Designing a minibinder against general stress protein 26

The target is a putative stress protein (general stress protein 26) from Alphaproteobacteria.

Target sequence: MAAPTKETIAEAMRELDICMMTTTGDGGWMVSRPMSNNAQVDWDGDNWFFSRPDTRKMRDIQRDPRVTLDFEGDGTWITIRGEAKVHTDAELMREHWTPDIETWFGGDLDPDKVRLIQVEAVEAEIYGRDEGIVKMS

The site spans helices, strands and loops. It includes the target's aromatic W104 and F105, nonpolar I18 and P34, acidic E15, D17 and D100, and basic R33, R56, K57 and R59.

The starting binder has 69 residues: DDEDEITPEEREAFQIIMNFDDNDPEKDLRALRELFRNDPGLKRALLRVSRRRSRSILSMVEYVLRRLR

In silico complex, binder last:
């Protein structure tokens, strides 16, 4: 059985819309919430999320950028260990603008109202039909 | 075609919904109740738009609407 590759993860991820993002909360406890994968169909090691700036996840990421993303669907599980970077650049936001984001934010790319979170994977692990670890280096 | 346009009220509700568990839930529930009181058809419209657009959006909308009860 061949080891999974980045393409293995990308193909599985095309069918998974919502993940749980886990951050390190106050006092060191892990905290999770649902996040839309923004209908990303060509995963390349990065996951991109739009969010409001006044949220717990934003404060957590600023304190500790390490996050976990956990996807599940149709007997497939993917876990991503990554580091979050927060962007306010409207040009970068426009590059990641999708129909789902249009629903959430319309055309409002105002940095006082929108943040773009980039989660750069350090490691991805897949379970189910495909199994194993992909290191992103 | 034009029937699928997102109104400002729908957009405000969607933004509250997608950050619901990561904010102050009591404040967000009050804001949603106010929006729904001011626009009696809004709840049904959110569900209709969500079904046409995205499973992720629908799932989040249904979750938060359950919390309003």
């Amino acid at each position: 059985m061949a080891a999974p590759t980045k393409e293995t993860i990308a193909e599985a991820m095309r069918e998974l819309d919502i993940c749980m993002m886990t951050t390190t909360g106050d006092g060191g406890w892990m905290v999770s919430r649902p996040m839309s994968n923004n209908a990303q169909v060509d995963w390349d090691g990065d996951n991109w999320f739009f969010s409001r700036p006044d949220t717990r996840k934003m404060r957590d990421i600023q304190r500790d950028p390490r996050v976990t993303l956990d996807f599940e669907g149709d007997g497939t599980w993917i876990t991503i260990r990554g580091e979050a970077k927060v962007h306010t650049d409207a040009e970068l936001m426009r590059e990641h603008w999708t129909p789902d984001i249009e629903t959430w934010f319309g055309g409002d790319l105002d940095p006082d109202k929108v943040r773009l979170i980039q989660v750069e994977a350090v490691e991805a692990e897949i379970y189910g039909r495909d199994e194993g670890i992909v290191k992103m280096s | 075609d034009d029937e699928d346009e997102i109104t400002p009220e729908e957009r405000e509700a969607f933004q509250i919904i997608m950050n619901f568990d990561d904010n102050d839930p009591e404040k967000d529930l009050r804001a949603l109740r106010e929006l729904f009181r001011n626009d009696p058809g809004l709840k049904r419209a959110l569900l209709r738009v969500s079904r046409r657009r995205s499973r992720s959006i629908l799932s989040m909308v249904e979750y938060v609407l359950r919390r309003l009860r």

All structures and outcomes here are computed rather than measured, so each verdict on binding is a prediction from a modelled interface. Each mutant is made from, and compared with, the best design so far, called the parent. Substitutions always refer to the binder.

1. What does M18->N do in helix 1? The starting design cannot be placed reliably on the target, so M18 has no contacts to compare.

Result: The predicted effect is positive, and this mutant becomes the parent. N18 hydrogen-bonds to target W104 and rests against both W104 and F105. A compact amide may suit this spot because it can lie beside the rings while making a directional bond.

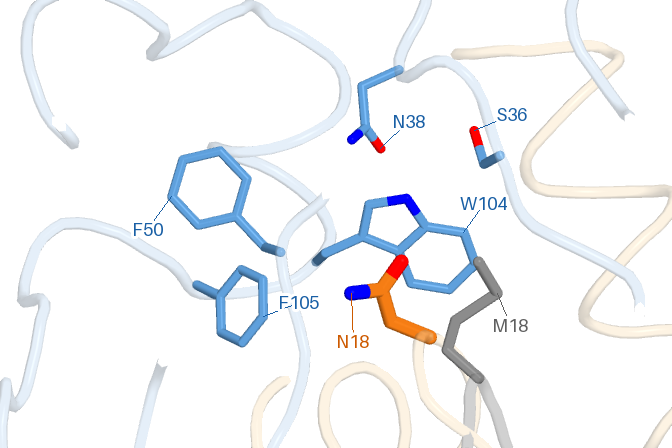
M18->N near target W104 and F105, with the old side chain gray, the new one orange and target residues blue. Here and below, any dashes link polar atoms that lie close in one sampled model; some don't hold up in repeat predictions, and the text doesn't count them.

2. How does Q15->E/N18->F/I57->M fare? In the parent, Q15 touches target F105, N18 engages target W104 and F105, and I57 in helix 4 lies against target D100, T103 and W104.

Result: This is a far poorer predicted binder, with no dependable placement, and the parent stays. Losing the N18 hydrogen bond may contribute, but the three substitutions cannot be judged separately here.

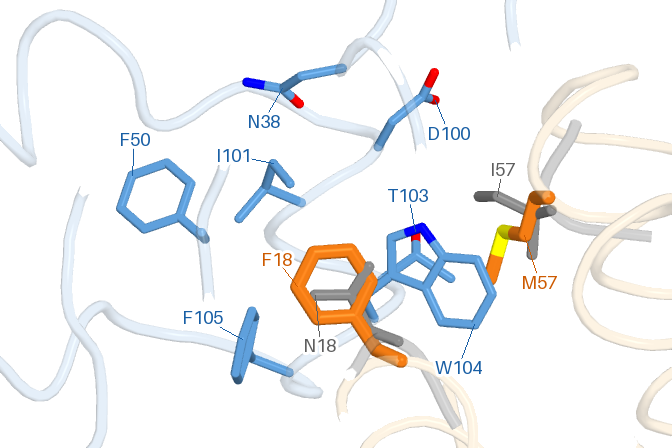
N18->F/I57->M near target F50, D100, T103, W104 and F105.

3. What happens with I57->P, at the helix 4 position that meets target D100, T103 and W104?

Result: The modelled interface deteriorates sharply, and I57 is kept. No reliable pose emerges. Proline lacks a backbone NH and restricts the chain, so it may distort the helix as well as shorten the nonpolar reach toward target W104.

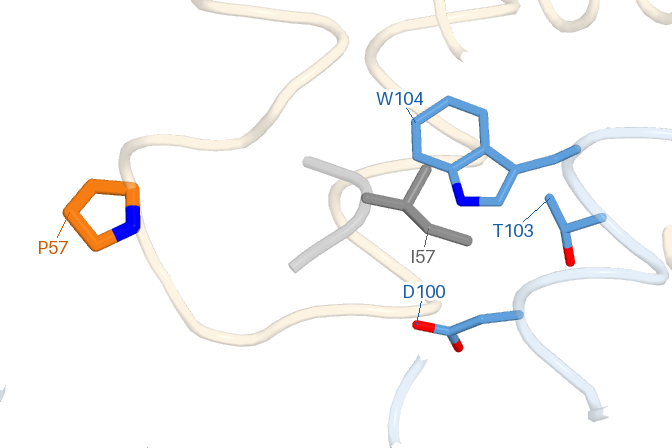
I57->P laid onto the parent's pose, beside target D100, T103 and W104.

4. What follows from I17->V/D22->Y/S56->E? Binder I17 touches target W104, loop residue D22 touches target R33, and S56 in helix 4 hydrogen-bonds to target D17.

Result: The predicted effect is negative, the pose is uncertain, and the parent stands. Glutamate would bring negative charge near target D17, while tyrosine removes a charge suited to target R33. Either could be costly, though neither is tested alone.

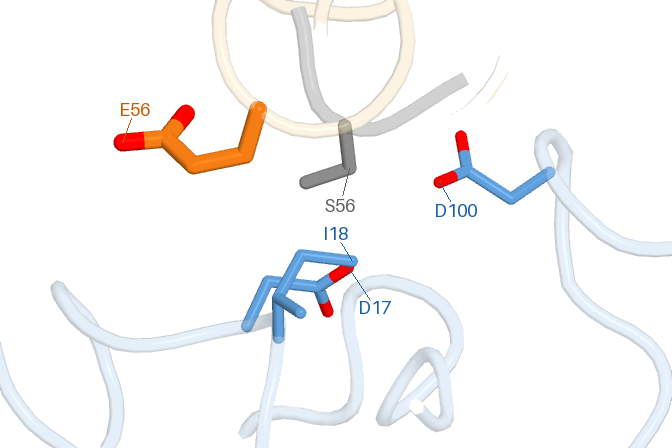
S56->E laid onto the parent's pose, near target D17, I18 and D100.

5. Does N23->P make a difference in the binder loop, where N23 leans against target R56?

Result: The predicted effect is about neutral, so the parent is retained. P23 only grazes target R56 and R59. Binder D21 gains a salt bridge to target R33 and binder M60 reaches target P34, while the hydrogen bond from N18 to target W104 is among the losses. These shifts may roughly cancel.

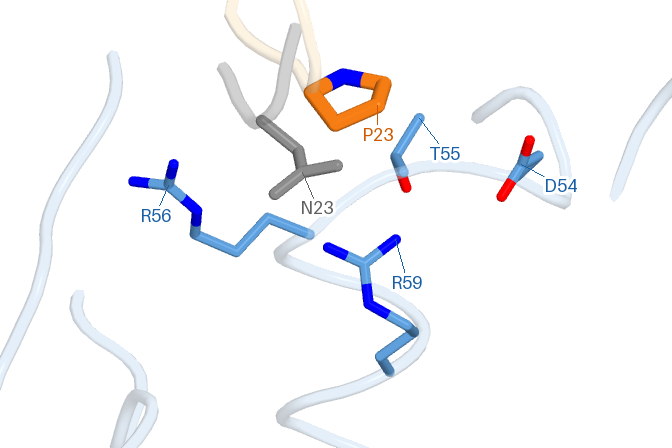
N23->P beside target T55, R56 and R59.

6. What does I17->V do by itself, shortening a helix 1 side chain that touches target W104?

Result: Predicted binding is essentially unchanged, and the substitution is not carried forward. V17 still reaches target W104. Binder V61 loses contact with that ring, while M60 gains contact with target P34. This tolerance suggests that the decline in mutant 4 involves D22->Y, S56->E or both.

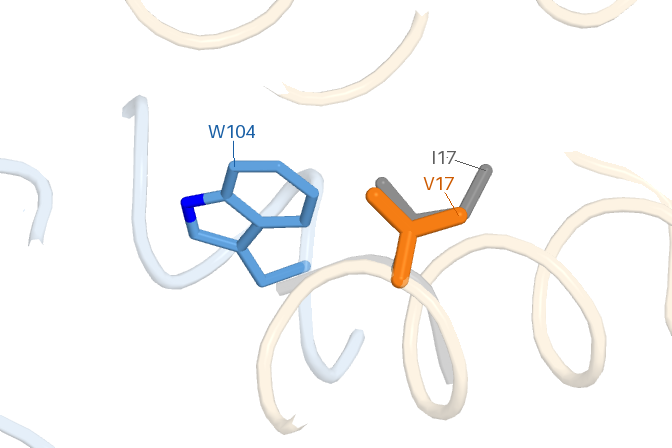
I17->V next to target W104.

7. How does the design respond to R11->F? In helix 1, R11 lies against target F105 and G106.

Result: The mutant is a poorer predicted binder and lacks a trustworthy pose, so R11 stays. A flexible, polar side chain may suit this edge of the site better than a rigid ring, even with an aromatic neighbour on the target.

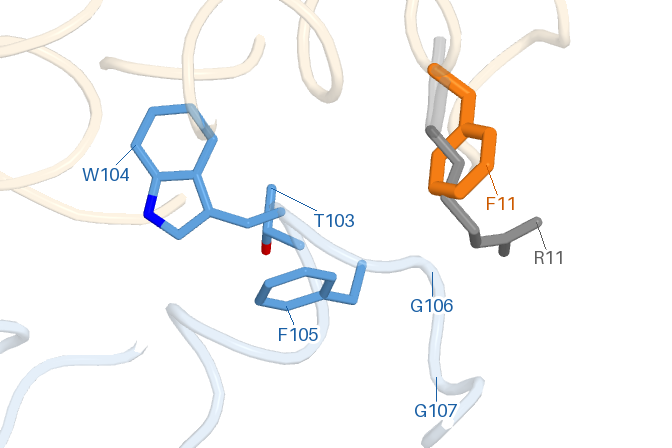
R11->F near target W104, F105 and G106.

8. What is the effect of I57->R, which puts a positive charge where isoleucine contacts target D100, T103 and W104?

Result: The predicted effect is strongly negative, and the parent is unchanged. The binder finds no settled position. Although arginine could in principle pair with target D100, partly burying its large charged group probably costs more than such a pairing returns.

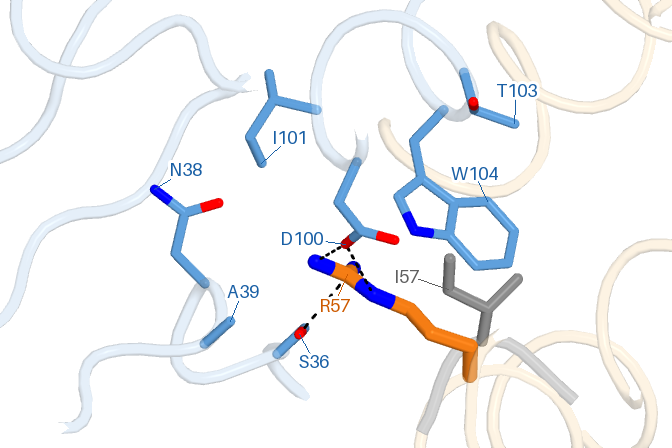
I57->R among target N38, D100, T103 and W104.

9. What comes of R11->N/N18->R/I57->V? The parent's R11 touches target F105 and G106, N18 meets target W104 and F105, and I57 meets target D100, T103 and W104.

Result: A far poorer predicted binder emerges, without a reliable placement, and nothing is kept. Arginine may crowd position 18, and valine may underfill position 57, but the loss cannot be assigned to any one substitution.

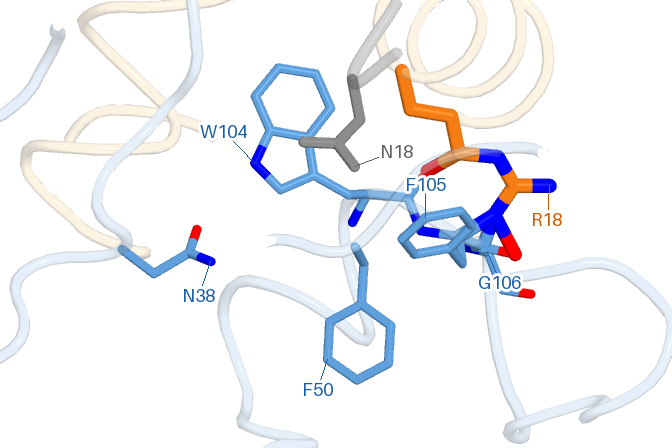
N18->R near target N38, F50, W104 and F105.

10. What happens when D21->G removes a loop side chain that touches target T55?

Result: The modelled interface deteriorates, and D21 remains. G21 makes no lasting contact. Binder D22 gains hydrogen bonds to the backbone of target R56 and K57, but binder N18 and N19 lose theirs to target W104 and S51, respectively. Glycine may loosen the loop and unsettle the adjoining end of helix 1.

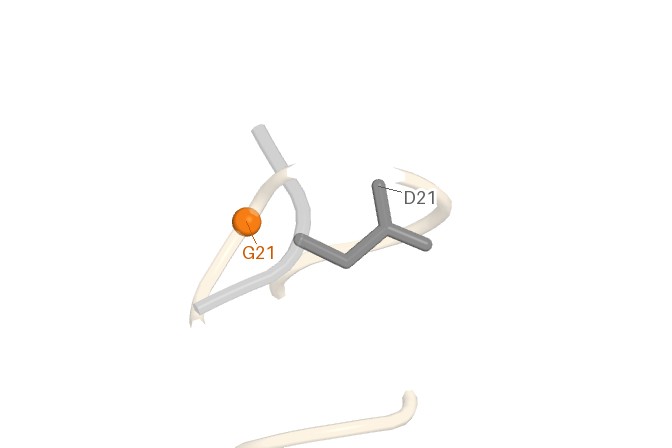
D21->G with the parent laid onto the mutant's pose, and no target residue near enough to draw.

11. How does I6->L/I57->M/Y63->F compare with the parent? Loop residue I6 touches target T103. In helix 4, I57 touches target D100, T103 and W104, and Y63 touches target P34.

Result: The modelled interface improves greatly, and all three substitutions pass into the new parent. L6 and M57 keep their predecessors' partners, while F63 reaches target I18 as well as P34. Binder R53 now meets target P99, and binder S56 touches target N38 and hydrogen-bonds to the backbone of A39. Binder R11 and Q15 lose contact with target F105, and N18 loses its hydrogen bond to target W104, so that bond appears dispensable.

Flexible methionine and a ring without a hydroxyl may let helix 4 settle more closely, but the credit belongs to the set. I57->M also appears in mutant 2, which suggests that its companions matter to that decline.

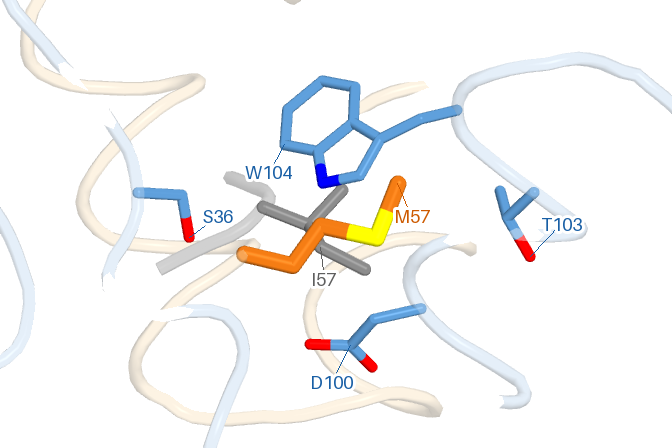
I57->M beside target S36, D100, T103 and W104.

12. What does N23->E do in this parent, where N23 only brushes target R56 and R59?

Result: The mutant is a better predicted binder and takes over as parent. E23 lies against target R56 and forms a salt bridge with target R59. Binder N19 gains a hydrogen bond to target K57, and target I18 gains contact with binder S59 while losing M60. Matching an acid to this basic patch is the likely benefit, one that neither asparagine nor proline offers.

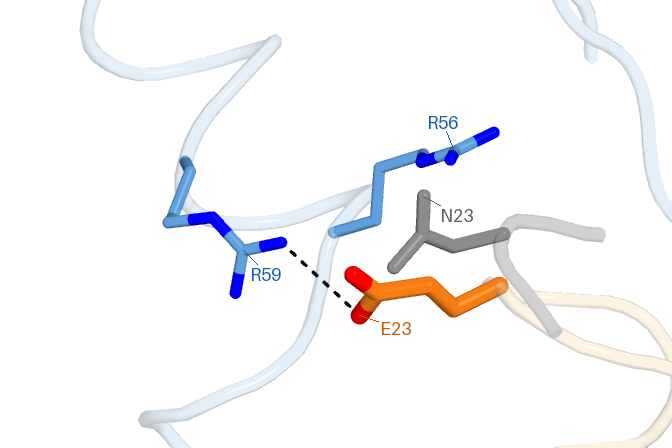
N23->E next to target R56 and R59.

13. How does D21->F/S56->Y/M57->Q turn out? D21 makes only glancing contact with target S32, R33 and P34. S56 hydrogen-bonds to target D17 and the A39 backbone, and M57 rests against target D100, T103 and W104.

Result: The predicted effect is large and negative, leaving the parent in place. The mutant has no well-defined pose. Tyrosine may be too bulky for the serine's space and glutamine too polar beside target W104, though the individual contributions are unresolved.

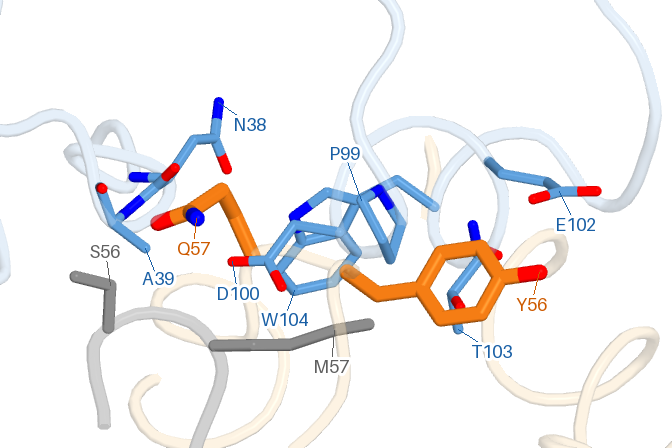
S56->Y/M57->Q laid onto the parent's pose, near target N38, A39, D100 and W104.

14. What does F14->K do in helix 1, where the phenylalanine sits against target T103 and W104?

Result: The modelled interface deteriorates severely, with no dependable placement, and F14 is kept. Lysine replaces a broad nonpolar face with a charged chain, probably removing cover from target W104 and perhaps disturbing the binder's own packing.

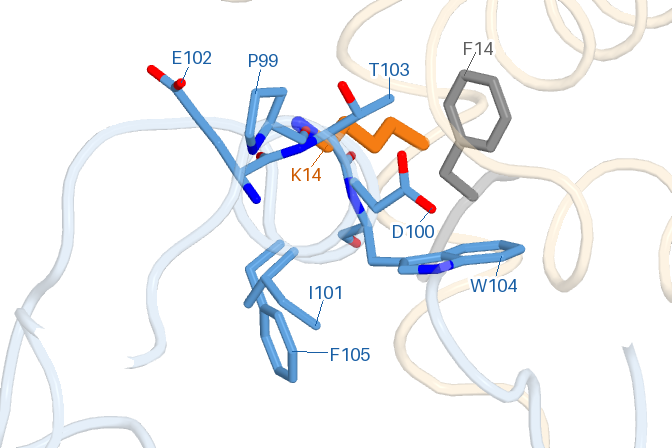
F14->K laid onto the parent's pose, near target T103, W104 and F105.

15. What follows from N18->F/D28->E/R53->Q? N18 touches target W104, D28 in helix 2 has no persistent target partner, and R53 in helix 3 touches target P99 and hydrogen-bonds to target T103.

Result: This is a much poorer predicted binder, and the parent stays. Yet F18 contacts target F50, I101, W104 and F105, E28 forms a salt bridge with target R52, and Q53 hydrogen-bonds to target D100 and T103. Elsewhere, hydrogen bonds disappear from binder N19 to target K57, and from binder R11 and R55 to the target backbone at G106 and R14. The contacts alone do not explain so large a decline.

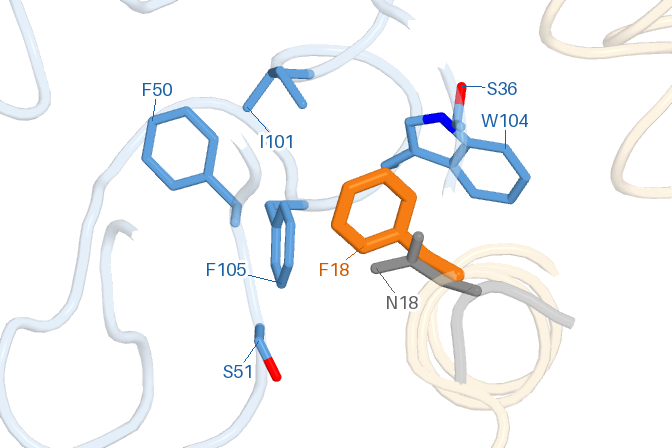
N18->F among target F50, I101, W104 and F105.

16. What is the effect of E3->D/N18->S/D22->L? E3 has no regular target contact, and N18 touches target W104. D22 forms salt bridges with target R33 and K57, touches T55 and R56, and hydrogen-bonds to the target backbone at R56 and K57.

Result: The predicted effect is strongly negative, no reliable pose is found, and the parent is retained. Leucine cannot reproduce the polar network of D22, making it a plausible cause, although the other substitutions may contribute.

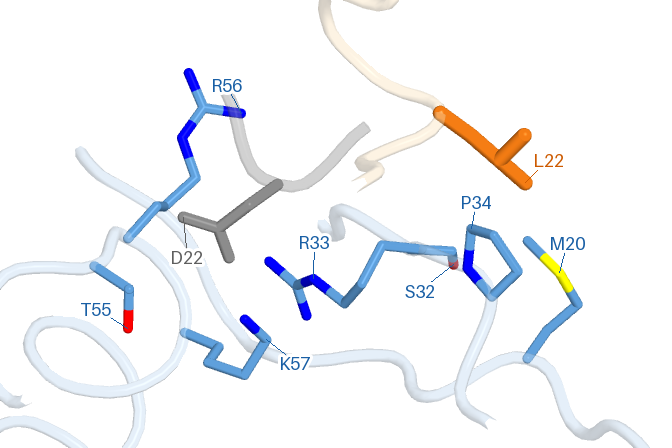
D22->L laid onto the parent's pose, near target R33, T55, R56 and K57.

The best design overall is mutant 12, which carries I6->L/M18->N/N23->E/I57->M/Y63->F. It is a far better predicted binder than the start, and its interface is modelled with confidence.

Final sequence: DDEDELTPEEREAFQIINNFDDEDPEKDLRALRELFRNDPGLKRALLRVSRRRSRSMLSMVEFVLRRLR

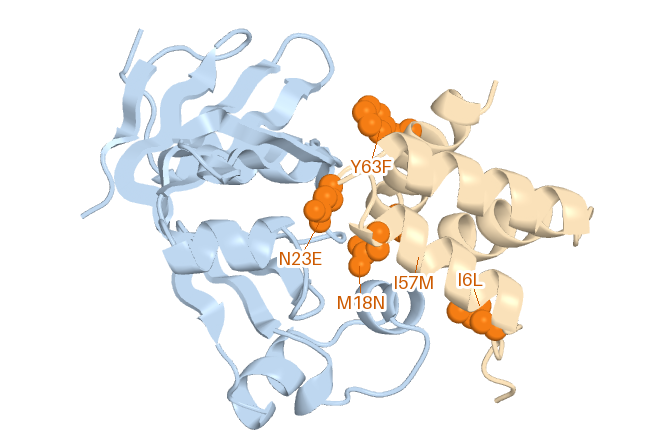
The final complex, with the target pale blue, the binder pale orange and the side chains that differ from the start as orange spheres.

What does this target want from a binder? The predictions favor nonpolar cover around target W104, supplied by binder F14, I17, M57, M60 and V61, with L6 beside target T103. Valine is tolerated at binder position 17, and the compact amide of asparagine is favored over methionine at 18. On a second nonpolar patch, binder F20, M60 and F63 meet target P34, with F63 also reaching target I18.

Around these patches, the predictions favor complementary polar groups. Acids at binder positions 22 and 23 face target R33, K57 and R59. Binder R55 pairs with target E15 and D17, and the small hydroxyl side chains of binder S56 and S59 hydrogen-bond to target D17. Some of these roles, including those of binder F20, R55, S59, M60 and V61, rest on modelled contacts alone.

Single substitutions in the binder argue against lysine at 14, proline or arginine at 57, phenylalanine at 11 and glycine at 21. Bulky residues at 18 or 56 and loss of the acid at 22 also look unfavorable, though that evidence comes from combined substitutions. New contacts at a substituted position do not by themselves make a better predicted binder.